# Editing a minibinder against an HPt domain-containing protein

Our target was an HPt domain-containing protein from Gammaproteobacteria.

Target sequence: MNEPVLDLVVFDEISNLMEGALSEFIDTYLENSPKLLKNIDQSLSQGDLSGVFHSAHQLKGGSGSIGAMQVFQLAKKIEALSRAGSAEGIDRQVSELQLAFDRVAAELRTYQ

Starting binder: DEDRKILYGFLLYILKFFVERAREFLARGDNREAPRIISKLKKIYKRFKYDNPGFDVDDDDREELREILRFARAISR

Computed backbone of the complex, before any changes:
């Protein structure tokens, strides 16, 4: 993975857009993302690729908006695999996704 | 194209954030802040459309955007 943990160009852009609401925007991402990760895991174990797709799609949008590019790229891969109807390989991506989220969450908390 | 679909996903997440903030203020009985928040949402959406002419919503996001804009219209007068 060659992407930064947090893309500071993107993050600075969203920081300017949010102004006084930046801390709340970060809180929203840090609250929503673990729920989406759990939903991906649960949907995958149930063979529900539609549920995997939906949660990955939302995680992709949120991660891109804040500059969490490692999470973004992994969510994008999971989204594509689930849309193609292929469960194969998603387990590996989900494991990397949790690690990537933990890294960006730690970094985001330093800006609150 | 595919880059535009990705960019649109970012926009929807941002717009949903403002919708949720507005809903929280309304739930607390604060009817002054929700219009302010929605005004900012509308400015962001207008700027996005201006910067991305001809942009069309991904099918996966179309109904959600429709709901966001319906909510924004109901708050704005």
């Amino acid at each position: 993975m060659n992407e930064p943990v947090l893309d500071l160009v993107v993050f600075d852009e969203i920081s300017n857009l949010m102004e006084g609401a930046l801390s709340e925007f970060i809180d929203t991402y840090l609250e929503n993302s673990p729920k989406l990760l759990k939903n991906i895991d649960q949907s995958l174990s149930q063979g529900d690729l539609s549920g995997v797709f939906h949660s990955a799609h939302q995680l992709k949008g949120g991660s891109g908006s804040i500059g969490a590019m490692q999470v973004f790229q992994l969510a994008k891969k999971i989204e594509a695999l689930s849309r193609a109807g292929s469960a194969e390989g998603i387990d590996r991506q989900v494991s990397e996704l949790q690690l990537a989220f933990d890294r960006v969450a730690a970094e985001l908390r330093t800006y609150q | 194209d595919e880059d535009r679909k990705i960019l649109y996903g970012f926009l929807l997440y941002i717009l949903k954030f403002f919708v949720e903030r507005a809903r929280e203020f309304l739930a607390r009985g604060d009817n002054r802040e929700a219009p302010r928040i929605i005004s900012k949402l509308k400015k962001i959406y207008k700027r996005f459309k201006y910067d991305n002419p001809g942009f069309d919503v991904d099918d996966d996001d179309r109904e959600e955007l429709r709901e966001i804009l319906r909510f924004a219209r109901a708050i704005s007068r």

Every structure and every effect of an edit came from computer prediction, and none was measured.

## Round 1: F10I/I14G

The F10I/I14G variant was predicted to perform far worse than its parent, the best design so far. On the binder's first helix, Phe10 had rested against target Gly61, Gly64, Ser65 and Phe72, and Ile14 against the target's own Ile14, Leu17 and Ser65. The variant could not be placed reliably, so we had no new contacts to inspect. Glycine removes a side chain and can loosen a helix, but either edit could have been responsible.

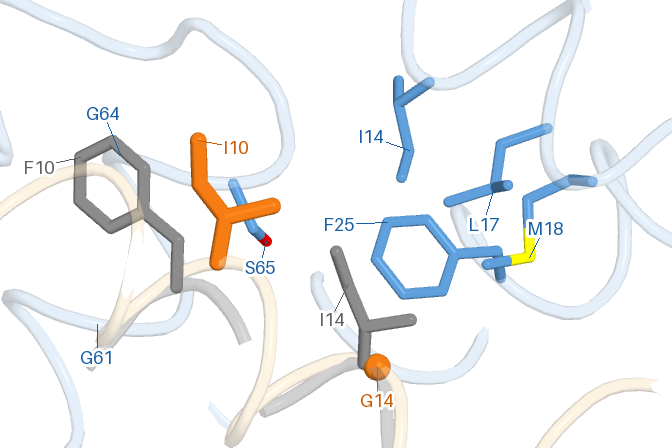
F10I/I14G laid onto the parent's pose near target Ile14, Leu17 and Ser65, with old side chains gray, new ones orange and target residues blue. The close-ups each come from a single predicted structure, whose polar contacts are dashed; the text counts only contacts that most of the models share.

## Round 2: I14L/F17M/R47F

For I14L/F17M/R47F, the computed effect on binding was unfavorable. The binder sat differently: Leu14 met target Phe25, Met17 lost the old ring's contacts with target Met18, Ala21 and Thr28, and Phe47 on the second helix reached target His57, Lys60 and Gly61. That new patch apparently did not repay the losses, and the starting design stayed.

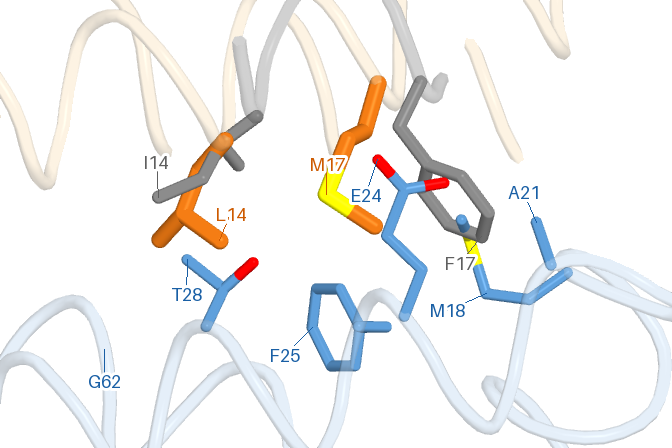
I14L and F17M near target Met18, Glu24 and Phe25, with the old binder laid onto the new pose.

## Round 3: F10I

Carrying F10I alone, the modelled complex appeared far more stable, and this variant became the parent. Ile10 kept target Gly64 and Ser65 while giving up Gly61 and Phe72. Glycines leave the target's backbone exposed here, and a compact, branched side chain may fit that surface more easily than a ring. This also pointed to I14G as the trouble in round 1.

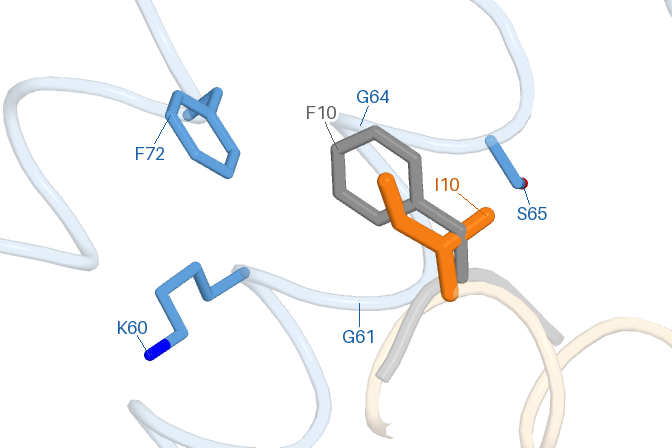
F10I beside target Gly61, Gly64, Ser65 and Phe72.

## Round 4: K5E/D58S

The binder was changed by K5E/D58S. Predicted binding improved, and both edits were kept. Binder Lys5 had faced another positive charge, target Arg83; Glu5 formed a salt bridge with it, though close to the target's negative Glu79. In a binder loop, Ser58 lost the aspartate's glancing contact with Arg83, while elsewhere binder Glu2 paired with target Lys76. Better charge matching was a plausible cause, but neither edit was tried alone.

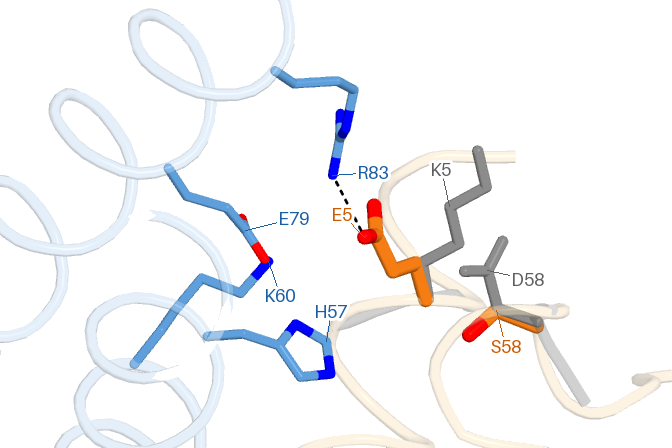
K5E/D58S near target Glu79 and Arg83.

## Round 5: G9F

Against the target, G9F was predicted to perform far worse than the parent. Binder Gly9 had only grazed target Gly61, whereas Phe9 pressed against His57, Lys60 and Gly61. Meanwhile, on the binder's third helix, Asp60 let go of target Phe53 and Asp61 of His57. The ring probably acted as a wedge, and it was dropped.

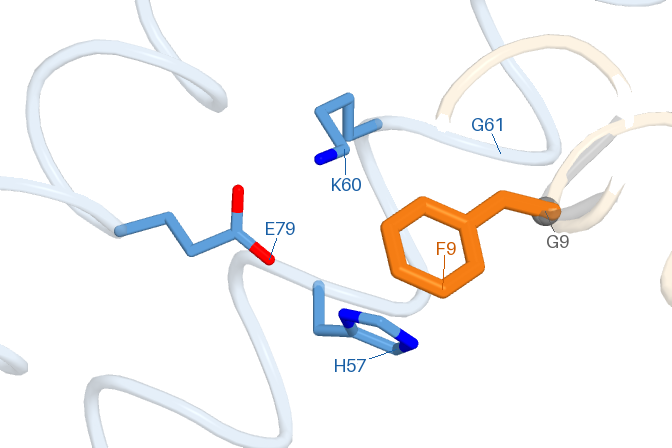
G9F facing target His57, Lys60 and Gly61.

## Round 6: Y13W

For Y13W, the predicted effect on binding was strongly unfavorable, so the parent stood. Binder Tyr13 had lain against target Phe25, Gly61 and Gly62. The larger tryptophan kept those and added Tyr29, Leu36 and Gln58. We might have expected that to help; the contacts did not explain the result.

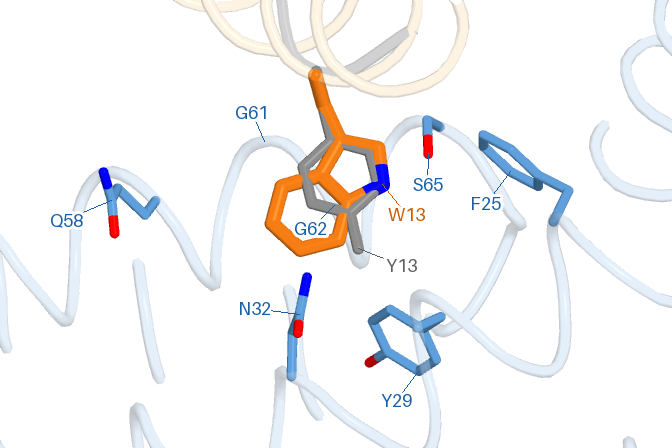
Y13W among target Phe25, Tyr29, Gln58 and Gly62.

## Round 7: L11F/I14A

With L11F/I14A, the modelled complex looked far less stable than the parent's, and no dependable pose emerged. Binder Leu11 had made no lasting target contact, whereas Ile14 had covered target Ile14, Leu17 and Ser65. Alanine may have been too short for that largely hydrophobic patch, though Phe11 could also have contributed. Neither edit was kept.

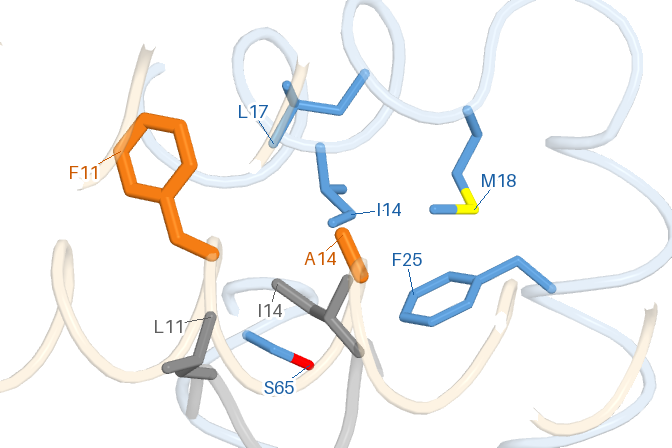
L11F/I14A near target Ile14, Leu17 and Ser65.

## Round 8: E2L/I14Q

Next came E2L/I14Q. Predicted binding was badly impaired, and the pair was discarded. Leu2 lost the salt bridge to target Lys76. Gln14 still touched target Ile14 and hydrogen-bonded to Ser65, but left Leu17. Binder Lys40 and Asp61 also lost hydrogen bonds to the target, and Asp60 left target Phe53. The new polar contact seemed a poor exchange for all this.

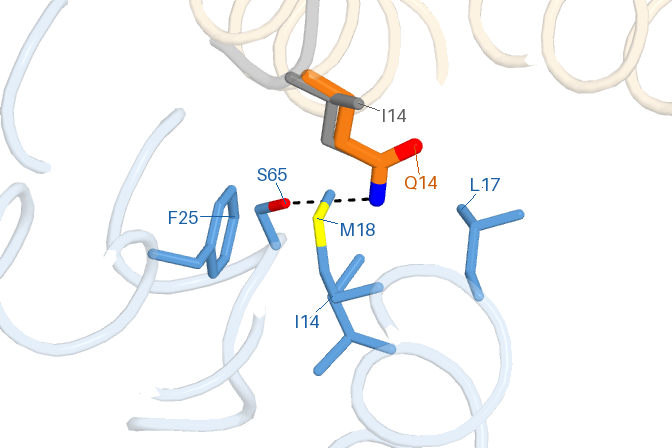
I14Q beside target Ile14, Leu17 and Ser65.

## Round 9: Y13W/E24R/D60Q

The Y13W/E24R/D60Q variant was predicted to perform better than the parent, and replaced it. Trp13 made its round 6 contacts and also reached target Asn32. Binder Glu24 had lacked a steady partner, but Arg24 formed a salt bridge with the target's Glu24. Gln60 kept target Phe53 and added His57. Binder Ile10 also gained target Gly61, and binder Ile14 gained Phe25.

So the tryptophan that had hurt alone was now part of an improvement. Perhaps its companions helped seat the helix to accommodate it, but we could not credit any single edit.

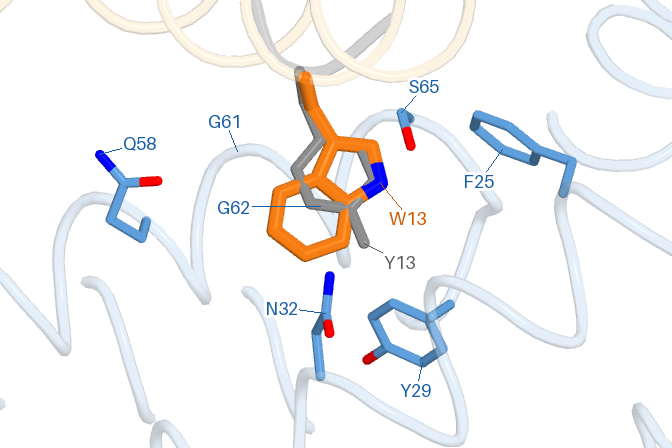
Y13W among target Phe25, Tyr29, Asn32 and Gln58.

## Round 10: L11Y/I14G/L41T

For L11Y/I14G/L41T, the computed effect on binding was strongly unfavorable. Binder positions 11 and 41 had no steady target partners before or after. Gly14 merely brushed target Leu17 and Met18 where isoleucine had packed, while binder Ile10 lost target Gly61 and Gly64, and Trp13 lost Phe25. Emptying position 14 may have unseated its neighbors. The parent remained.

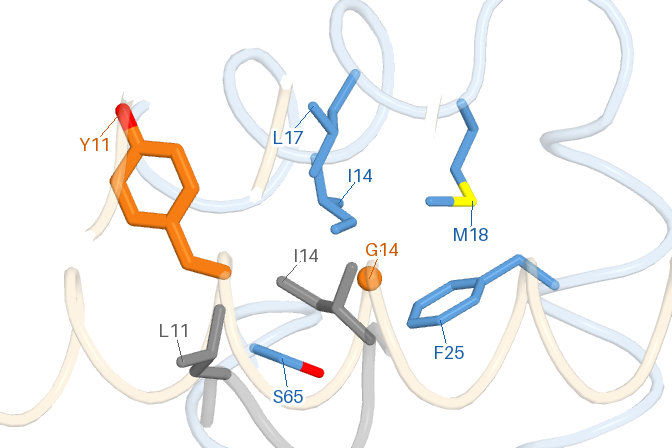
L11Y and I14G near target Leu17, Met18 and Phe25.

## Round 11: G9F/N52S

Carrying G9F/N52S, the predicted complex appeared far less stable, and the parent stayed. The variant's placement was too uncertain to read. Asn52, in a binder loop, had not engaged the target steadily, so crowding by Phe9 near target Gly61 was the likelier cause, given round 5.

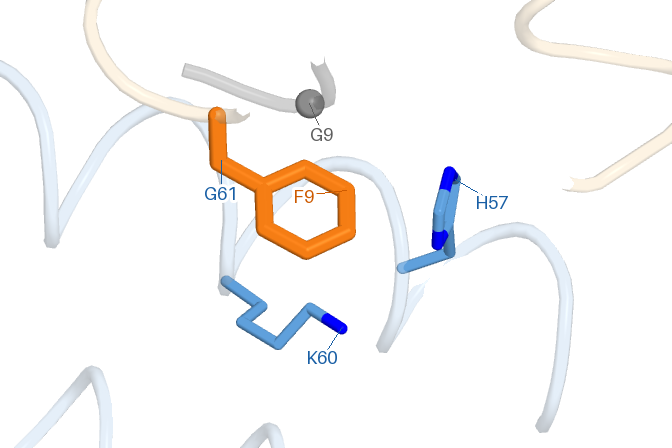
G9F near target His57, Lys60 and Gly61.

## Round 12: L11Y/I14G

The binder received L11Y/I14G, and a large loss of predicted binding followed. The pose shifted, with Tyr11 skimming target Glu13 and Leu17, and Gly14 scarcely reaching Met18. Binder Ile10 and Trp13 suffered the same losses as in round 10, so those did not require L41T. New contacts from binder Glu2 and Glu5 did not rescue the variant.

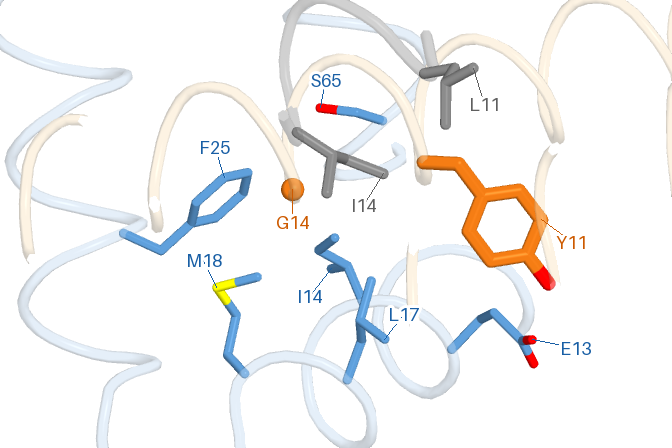
L11Y/I14G beside target Glu13, Leu17 and Met18.

## Round 13: I6V/I14G

The I6V/I14G variant was predicted to perform far worse than the parent and gave no trustworthy pose. Both edits trimmed hydrophobic contacts: binder Ile6 had met target Phe72, and binder Ile14 the patch around target Leu17. Earlier rounds made the glycine our main suspect.

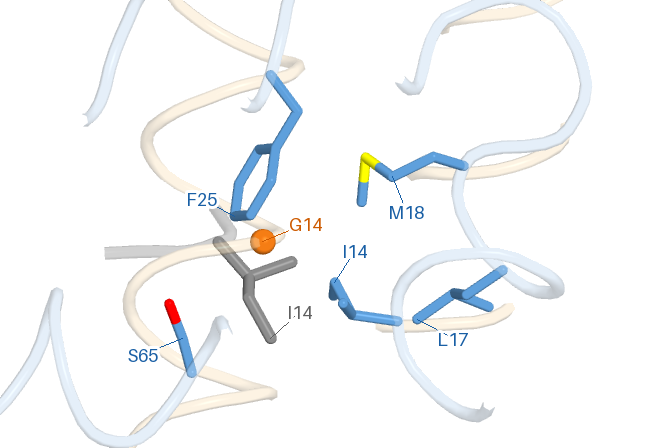
I14G opposite target Ile14, Leu17 and Phe25.

## Round 14: I6V/R28A/I44T

For I6V/R28A/I44T, the predicted effect on binding was roughly neutral, and the parent was retained. Val6 still reached target Phe72, binder position 28 remained without a steady partner, and Thr44 only brushed target Leu17, where isoleucine had packed. Binder Ile10 lost target Gly61. These positions seemed forgiving, which further implicated I14G in round 13.

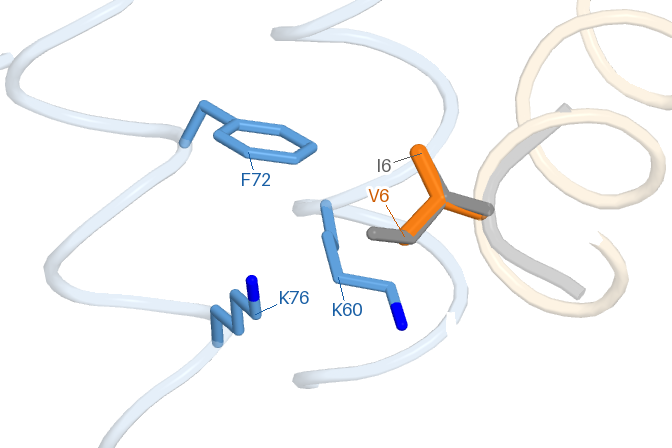
I6V near target Lys60, Phe72 and Lys76.

## Round 15: G9F

With G9F in the newer parent, the modelled complex appeared far less stable, and the edit was dropped. Phe9 leaned on target His57, but binder Ile10, Trp13 and Ile14 lost target Gly61, Leu36 and Phe25, respectively. Bulk in place of glycine again seemed to disturb the surrounding fit.

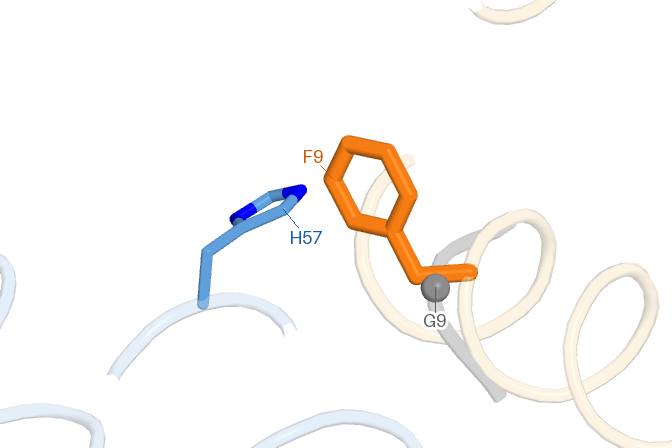
G9F beside target His57.

## Round 16: G9F/L11Y

The binder was changed by G9F/L11Y. Predicted binding fell sharply. Phe9 met target His57, Lys60 and Gly61, while Tyr11 found no steady partner. Despite gains elsewhere, binder Ile10 lost target Gly61, and Trp13 lost Tyr29 and Asn32, again consistent with crowding at position 9.

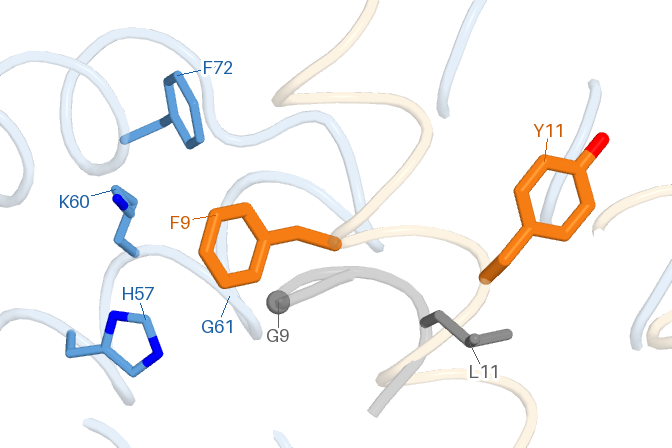
G9F/L11Y with target His57, Lys60, Gly61 and Phe72.

## What this target wants

The best design came from round 9. It carried K5E/F10I/Y13W/E24R/D58S/D60Q and was predicted to bind far better than the start, with a confidently modelled interface.

Final binder: DEDREILYGILLWILKFFVERARRFLARGDNREAPRIISKLKKIYKRFKYDNPGFDVSDQDREELREILRFARAISR

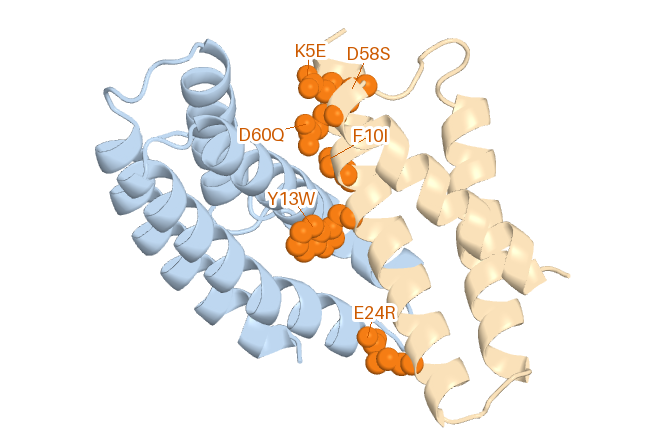
The final complex, with the target pale blue, the binder pale orange and side chains that differ from the start as orange spheres.

The predictions favored a closely fitted first helix on the binder: glycine at 9 and compact isoleucine at 10 against the target's glycine-rich stretch, and isoleucine at 14 on the hydrophobic patch around target Leu17 and Phe25. Binder position 13 held an aromatic ring, with tryptophan favored only alongside E24R/D60Q. Binder Phe17 and Phe18 covered target Met18, though neither was tested alone.

Around that core, the favored designs placed binder Glu2 and Glu5 toward target Lys76 and Arg83, although the Arg83 bridge was absent from the final model. Binder Arg21 and Arg24 paired with target Glu24, and polar Gln60 and Asp61 met target His57. The predictions tolerated smaller side chains at binder positions 6 and 44, but disfavored every variant that put phenylalanine at 9 or replaced Ile14, especially with something tiny or polar.